# Fitting a helical minibinder to a DUF2147 domain

A binder approaching an exposed β-sheet has to cover its nonpolar side chains without stranding the polar groups among them. On the DUF2147 domain-containing protein from Phenylobacterium, the site combined strands bearing tryptophan, phenylalanine and tyrosine with loops bearing acidic residues and glycines. The starting binder was a helical miniprotein of 90 residues.

Target sequence: MGPLILAAGLALTLQGISAPDYEGIARDSLGAWSFTSGKIEGKGSVKTTSVGTLFDTPTPFNGNPTPVAWATHTVVFDCQAKTATFLSGANYAVGGALINAAQPAPAAPWTDYTSGFRAVAAEVCAMPQP

Starting binder sequence: MSLLLLEFIDRVLKFLENIRENEDFKRIARELINVLIRFLKKRKSEIAKEFIEYLEKILELLDKGEYEEAKEVIKELRKIVEEEIEEAKR

Predicted complex (target, then binder):
Amino acid sequence: MGPLILAAGLALTLQGISAPDYEGIARDSLGAWSFTSGKIEGKGSVKTTSVGTLFDTPTPFNGNPTPVAWATHTVVFDCQAKTATFLSGANYAVGGALINAAQPAPAAPWTDYTSGFRAVAAEVCAMPQP
Amino acid sequence: MSLLLLEFIDRVLKFLENIRENEDFKRIARELINVLIRFLKKRKSEIAKEFIEYLEKILELLDKGEYEEAKEVIKELRKIVEEEIEEAKR
Repeated sequence: MGPLILAAGLALTLQGISAPDYEGIARDSLGAWSFTSGKIEGKGSVKTTSVGTLFDTPTPFNGNPTPVAWATHTVVFDCQAKTATFLSGANYAVGGALINAAQPAPAAPWTDYTSGFRAVAAEVCAMPQP
Repeated sequence: MSLLLLEFIDRVLKFLENIRENEDFKRIARELINVLIRFLKKRKSEIAKEFIEYLEKILELLDKGEYEEAKEVIKELRKIVEEEIEEAKR
């Protein structure tokens, strides 16, 4: 679990974006990029999308001792409860080889995750409710 | 175009420079390139259009199995992106 400190630099990244199209890209101090890699779907306060994590340097991740270069997960965000539920995913080595399928995880508060992931969650949840 | 997006594009291109002749890499590369194109299509700039043209060329080369040529186009695009990053930091 990374630190909860949010860098002020994230505010600089929205200059070219006027909405309504959401773009969730964030970098954290742990050398990873978190980003939405799929369409954001959902109704009310519950949103579902794919979230990617791309590491600057392949890194043990999600319990994998083999370094992960890129990971993707289908994530359900509960924007009212501020929780995320990881449904499915995959971890990939440098060069693209599949390491494994990521195991589902139960709902957990956003504070359990890195600053980059939390920024993506906040951006996903900023979408207007239908 | 924001500095954050430029740095993300550069990071993805660095990952793709390790391109290899295998279907797993091709599938992942295609997914990541399409993510970049999605982000870029929301921009209203000539440089974003130029980046999209490079990315579409890379996709075409990957689909044809022309991995060395795709790698060269990736390197060309990275050079442009790195110049844009340096300009944005000034």

All structures and binding changes described here were computed, not measured.

The binder's first helix lay against target Trp33, Leu54 and Asp56. Its second ran from the target's Gly95–Gly96 loop across Trp70 and Phe35 to Glu23. Each variant was made by mutating the best binder so far, called the template, and was compared with it.

## The aromatic strands and the glycine loop

The mutation F8M replaced a binder ring that rested on target Ile25, Trp33 and Phe35. For the binder in complex with the target, this was predicted to be an affinity-neutral change. Methionine reached the same residues, probably because its flexible chain could follow the surface that the ring had covered. The starting design remained the template.

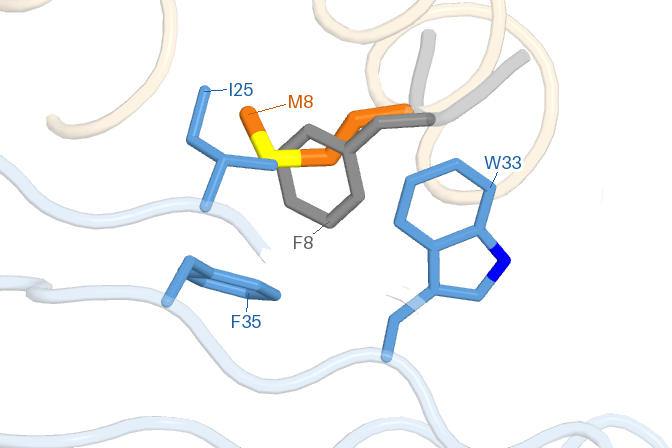
F8M is shown with the old side chain in gray, the new one in orange, and target Ile25, Trp33 and Phe35 in blue. The close-ups each come from a single predicted structure, whose polar contacts are dashed; the text goes by what most predictions agree on, which may be fewer bonds.

E31Q removed the charge from binder Glu31, which lay against target Trp70. With this mutation, the binder was expected to bind much as before. Gln31 only grazed the indole, suggesting that neither the charge nor that contact contributed much. The template kept glutamate.

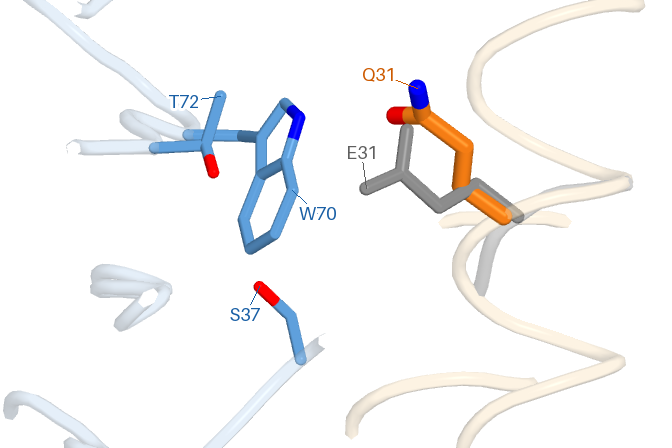
E31Q is shown beside target Ser37, Trp70 and Thr72.

N22D/L32K altered binder Asn22, which had no steady partner, and Leu32, which sat against target Phe35 and Trp70. The prediction flagged a large affinity loss, and no reliable complex emerged. Burying a lysine charge between aromatic rings was the likelier cause, although the mutations were not separated.

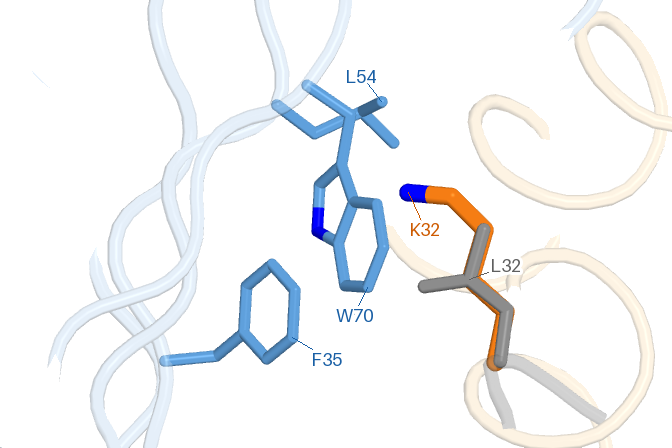
L32K is laid onto the template's pose near target Phe35, Leu54 and Trp70.

D24Y enlarged binder Asp24, which only brushed target Gly96 and Leu98. Under D24Y, predicted binding was better. Tyr24 settled against target Tyr92 and Leu98, binder Ile19 reached target Gly95 and Gly96, and binder Arg20 formed a backbone-to-backbone hydrogen bond with Gly95, although binder Phe25 lost touch with that glycine. Added packing, removal of a carboxylate beside the loop, or both could have accounted for the gain. This variant became the template.

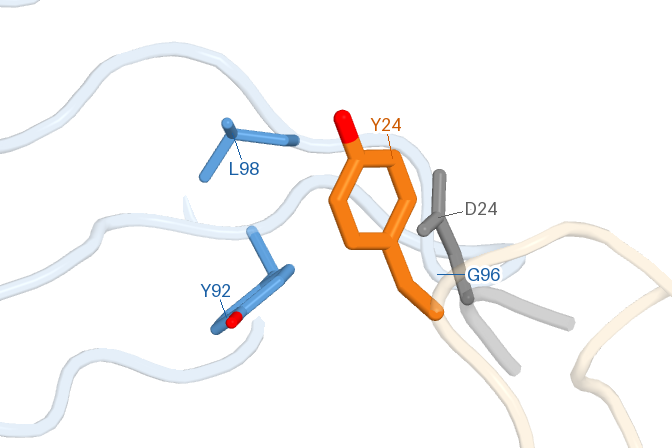
D24Y is shown with target Tyr92, Gly96 and Leu98.

## The helix faces along the sheet

E7M/R11Y changed binder Glu7, which touched target Trp33, and binder Arg11. The arginine lay along target Trp33, Leu54 and Asp56, hydrogen-bonded to the backbone of Phe55 and Asp56, and formed a salt bridge with Asp56. In the modelled complex, the pair was a strongly affinity-reducing change. The binder could not be placed with confidence. Tyrosine probably could not reproduce arginine's reach and hydrogen bonding, but the loss of Glu7 may also have mattered.

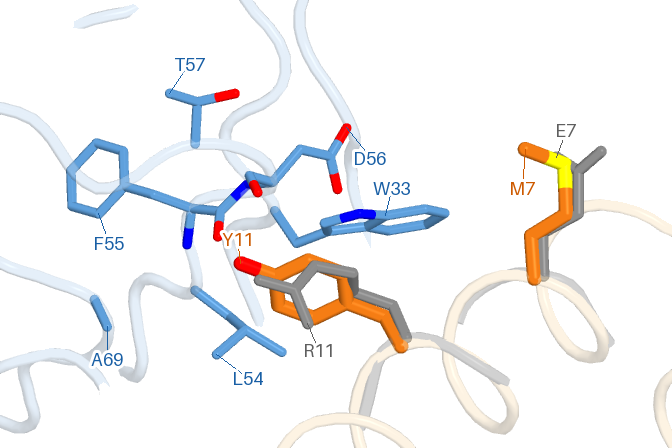
R11Y and E7M are laid onto the template's pose near target Trp33, Leu54, Phe55 and Asp56.

E7R/R38Y reversed the binder's charge beside target Trp33 and replaced binder Arg38, which hydrogen-bonded to the backbone and side chain of target Thr36. With these mutations, the binder was predicted to bind far less avidly. No dependable structure was available to explain why. One possibility was repulsion between Arg7 and Arg11, a turn apart on the binder's first helix.

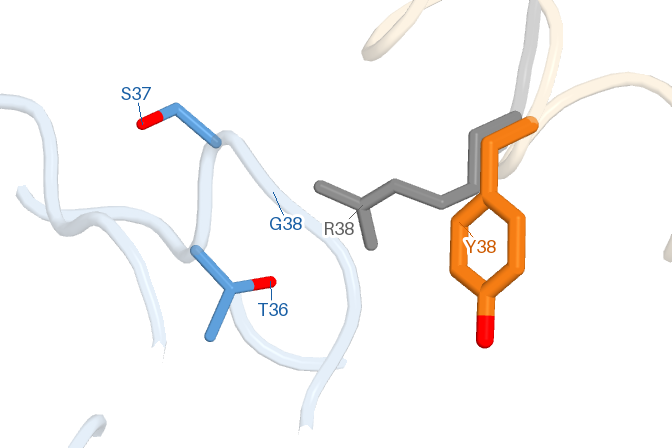
R38Y is overlaid on the template's pose beside target Thr36, Ser37 and Gly38.

R20E/I28L changed binder Arg20, whose backbone bonded to target Gly95, and binder Ile28, which fitted among target Trp70, Tyr92 and Gly96. The calculation flagged an affinity loss. Both new residues kept those contacts, but binder Tyr24 left target Tyr92, and binder Glu31 lost its hydrogen bond and packing with target Thr72. Leucine's different branching may have displaced its neighbors, though the charge reversal could not be excluded.

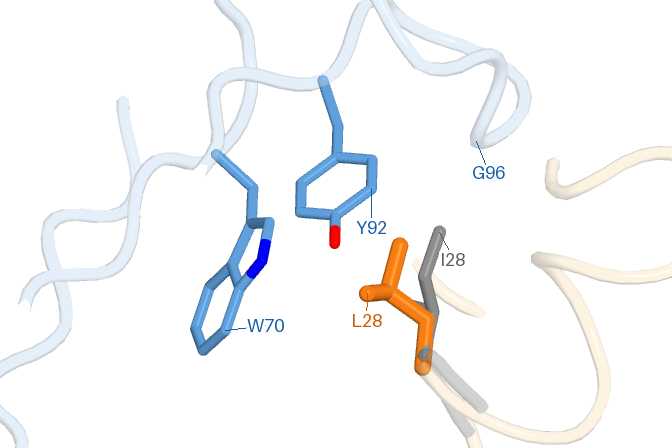
I28L is shown among target Trp70, Tyr92 and Gly96.

V35Y/R38S enlarged binder Val35, which rested on target Phe35 and Ser37, and shortened the arginine that bonded to target Thr36. Under this pair, computed binding was far worse, with no trustworthy pose. Tyrosine may have been too bulky for the space that valine filled, but its effect was not isolated.

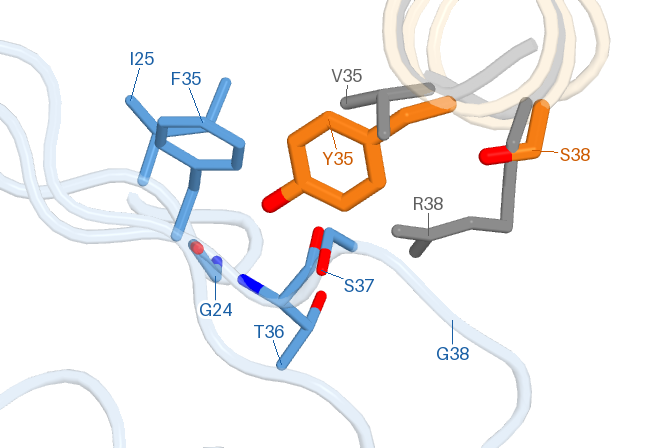
V35Y and R38S are laid onto the template's pose near target Ile25, Phe35, Thr36 and Ser37.

I28M put an unbranched chain where binder Ile28 met target Trp70, Tyr92 and Gly96. For the complex, this was a predicted affinity-reducing change. Met28 retained only Gly96, while binder Phe15 lost target Trp70 and binder Ile19 lost the target's glycine loop. The longer chain apparently fitted this junction poorly.

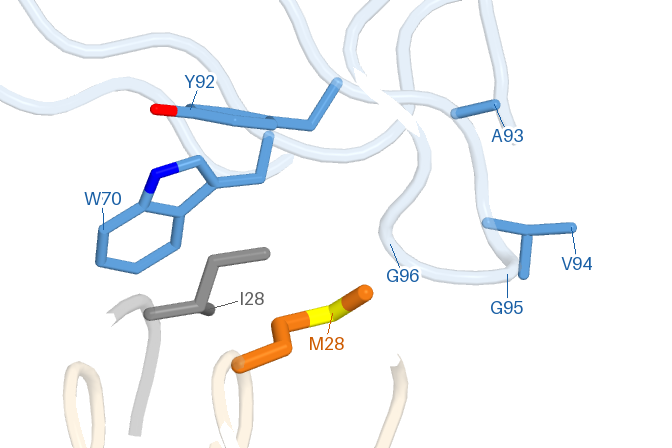
I28M is shown with target Trp70 and the stretch from Tyr92 to Gly96.

F8I placed a β-branched residue where binder Phe8 covered target Ile25, Trp33 and Phe35. With F8I, the binder was expected to bind far less avidly, and its position became uncertain. Because methionine had been tolerated in the starting design, aromaticity seemed less important than reach and shape. Isoleucine holds its bulk near the backbone and probably could not span the patch.

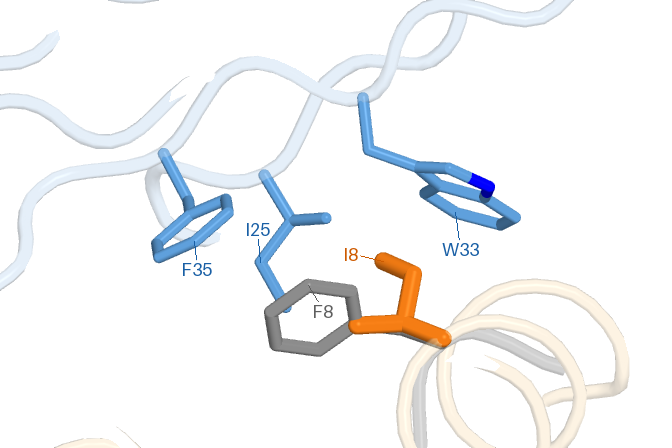
F8I is overlaid on the template's pose against target Ile25, Trp33 and Phe35.

F15N/F39M removed two binder rings, Phe15 on target Leu54, Ala69 and Trp70, and Phe39 on target Glu23, Gly24 and Ile25. The prediction pointed to an affinity loss. Asn15 kept only Leu54, and Met39 only Ile25. Binder Arg11 also lost its hydrogen bond to the backbone of target Phe55, and binder Glu31 left target Thr72. Reduced nonpolar coverage was a plausible cause, with neither mutation singled out.

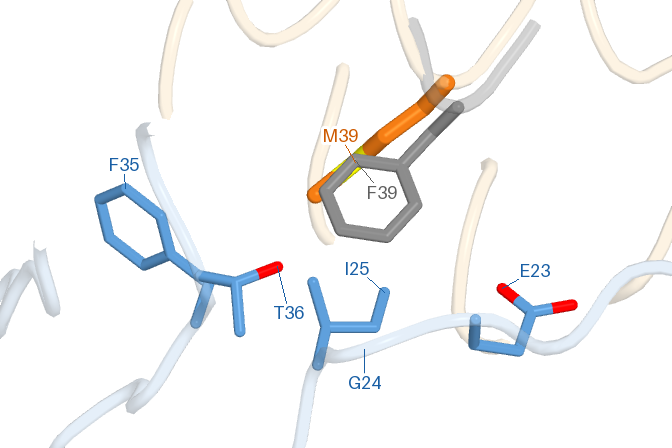
F39M is shown near target Glu23, Gly24, Ile25 and Phe35.

F8I/R43L again replaced the binder ring on target Ile25, Trp33 and Phe35, and also removed binder Arg43, the salt-bridge partner of target Glu23. Under these mutations, modelled binding was far worse, and no credible complex formed. F8I alone had done as much, so the result said little about Arg43.

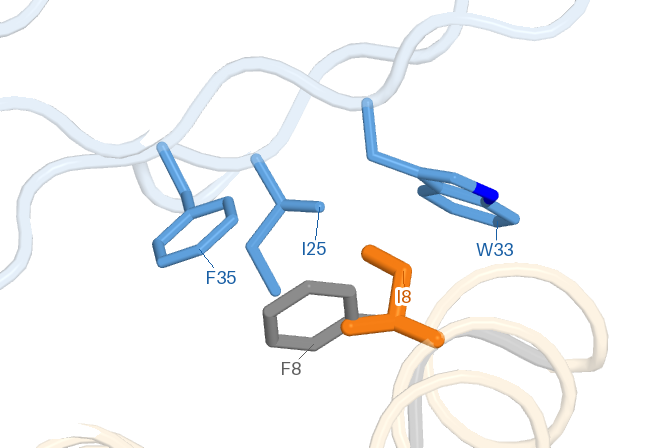
F8I from the double variant is laid onto the template's pose near target Ile25, Trp33 and Phe35.

## Around target Trp70 and Tyr92

The template still carried only D24Y. I28F/E31K enlarged binder Ile28, seated among target Trp70, Tyr92 and Gly96, and reversed the charge of binder Glu31, which touched target Trp70 and hydrogen-bonded to Thr72. The variant was computed to be affinity-reducing. Phe28 touched only Trp70, Lys31 merely skimmed target Ser37, and binder Ile19 left the glycine loop. A new salt bridge from binder Arg38 to target Glu23 evidently did not compensate. As with methionine, excess size at position 28 was a likely contributor.

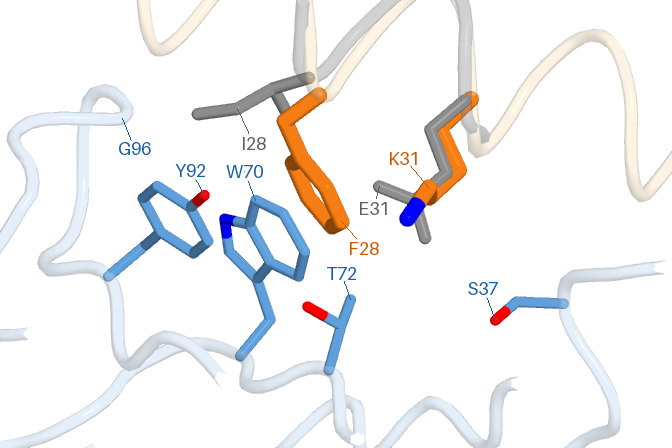
I28F and E31K are shown with target Ser37, Trp70, Thr72, Tyr92 and Gly96.

I28G removed the binder's side chain from that same junction of target Trp70, Tyr92 and Gly96. With I28G, the binder was predicted to bind about as before. The Gly28 backbone hydrogen-bonded to Trp70 and to the backbone of Gly96, and binder Glu31 bonded to Tyr92, while binder Ile19 and Arg20 released the loop. New polar contacts seemed to offset the lost ones, implying that this position need not be hydrophobic. The mutation was not carried forward.

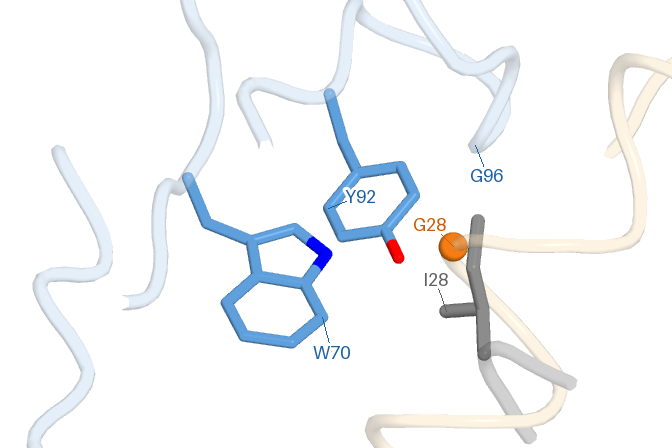
I28G is shown beside target Trp70, Tyr92 and Gly96.

E31L/L32V replaced binder Glu31, the partner of target Trp70 and Thr72, and shortened binder Leu32, which lay on target Phe35 and Trp70. The calculation flagged a large affinity loss and gave no reliable arrangement. Since position 31 had accepted glutamine, suspicion fell on Val32, which has less reach than leucine and suits a helix less well. The pair alone could not establish this.

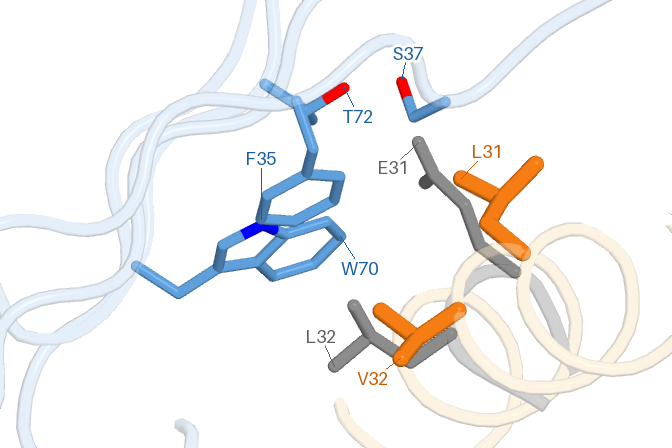
E31L and L32V are laid onto the template's pose near target Phe35, Ser37, Trp70 and Thr72.

R27F/I28N changed binder Arg27, which scarcely reached target Tyr92, and put an amide in place of Ile28 against target Trp70, Tyr92 and Gly96. Under this pair, predicted binding was better. Phe27 lay against Tyr92, and Asn28 hydrogen-bonded to Trp70 and the Gly96 backbone. Binder Tyr24 shifted from Tyr92 to target Gly96 and Ala97, and binder Arg20 lost its bond to target Gly95. A short amide can both accept and donate hydrogen bonds, which plausibly suited the gap between an indole NH and an exposed backbone. Both mutations entered the template.

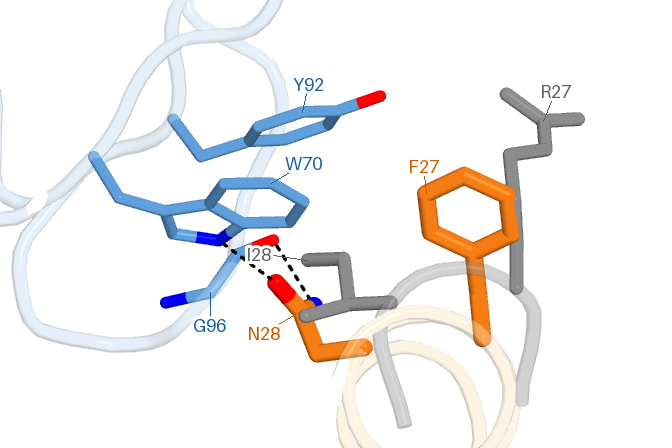
I28N and R27F are shown with target Trp70, Tyr92 and Gly96.

## The margins of the second helix

E31K/R38F altered binder Glu31, now touching only target Trp70, and binder Arg38, bonded to the backbone of target Thr36. In the modelled complex, this was an affinity-neutral change, and the template stood. Lys31 still lay on Trp70, presumably through its methylene groups, whereas Phe38 hardly met Thr36. The Arg38 hydrogen bond thus appeared dispensable, suggesting that E7R and V35Y had been the more damaging members of their pairs.

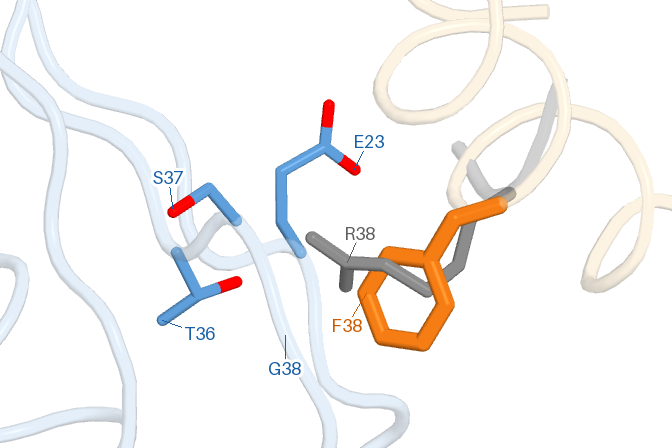
R38F is shown near target Glu23, Thr36, Ser37 and Gly38.

Y24N/F39L replaced binder Tyr24, on target Gly96 and Ala97, and binder Phe39, on target Glu23, Gly24, Ile25 and Phe35. With these mutations, the binder was expected to bind more avidly. Asn24 kept only Gly96, and Leu39 only Gly24. Elsewhere, binder Ser2 hydrogen-bonded to target Glu23, binder Leu32 reached target Leu54, and binder Lys42 formed a salt bridge with target Glu123. Binder Arg11 lost its salt bridge with target Asp56 and its bond to the Phe55 backbone. Smaller side chains may have let the helices reseat, but the contacts did not clearly explain the gain. The variant became the template.

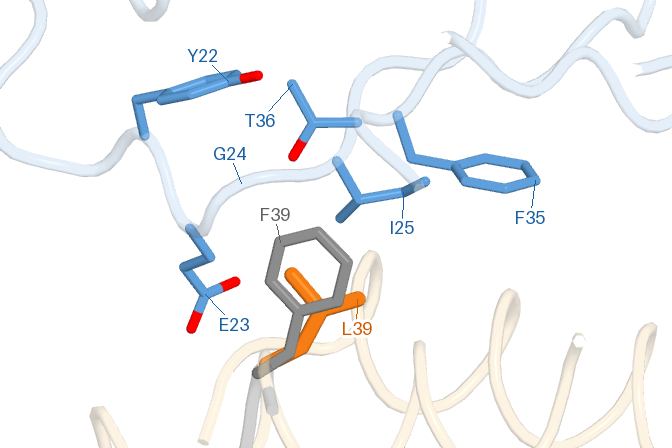
F39L is shown with target Tyr22, Glu23, Gly24, Ile25 and Phe35.

F27R restored arginine where binder Phe27 rested on target Tyr92. The prediction indicated little change in affinity. Arg27 now also lay against Tyr92, so a ring seemed unnecessary there. This pointed to Asn28 as the main source of the earlier R27F/I28N gain, although the background had since changed. The template kept Phe27.

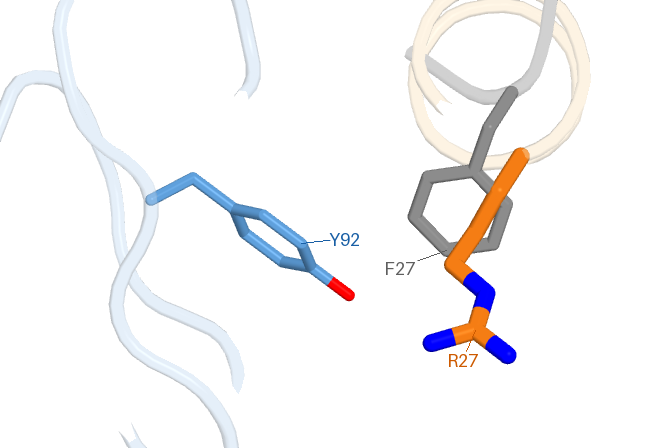
F27R is shown beside target Tyr92.

## The interface as a whole

The best design was the template produced by Y24N/F39L, which differed from the start by D24N/R27F/I28N/F39L. Its interface was modelled with confidence, and its predicted binding was far better than that of the starting binder.

Final binder sequence: MSLLLLEFIDRVLKFLENIRENENFKFNARELINVLIRLLKKRKSEIAKEFIEYLEKILELLDKGEYEEAKEVIKELRKIVEEEIEEAKR

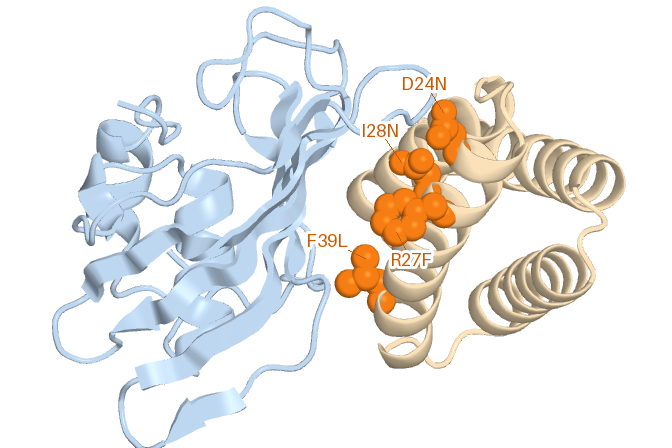
The final complex is shown with the target in pale blue, the binder in pale orange, and the side chains that differ from the start as orange spheres.

The predictions favored a nonpolar center matched in shape to the target's strands. Binder position 8 needed the reach of phenylalanine or methionine over target Ile25, Trp33 and Phe35. Evidence from paired mutations also supported keeping binder Leu32 and Phe15 against target Trp70, a compact Val35 against target Phe35, and Glu7 and Arg11 on the binder's first helix. Beside the target's glycine loop, the predictions favored an uncharged residue at binder position 24 and a small hydrogen-bonding one at 28, with asparagine linking target Trp70 to Gly96. Binder positions 27, 31 and 38 were more permissive, and leucine served at 39 alongside Asn24.

The clearest choices to avoid, by prediction, were isoleucine at binder position 8 and long or bulky side chains at 28. With less certainty, because each came in a pair, the predictions also disfavored lysine or valine at 32, tyrosine at 11 or 35, asparagine at 15 and arginine at 7.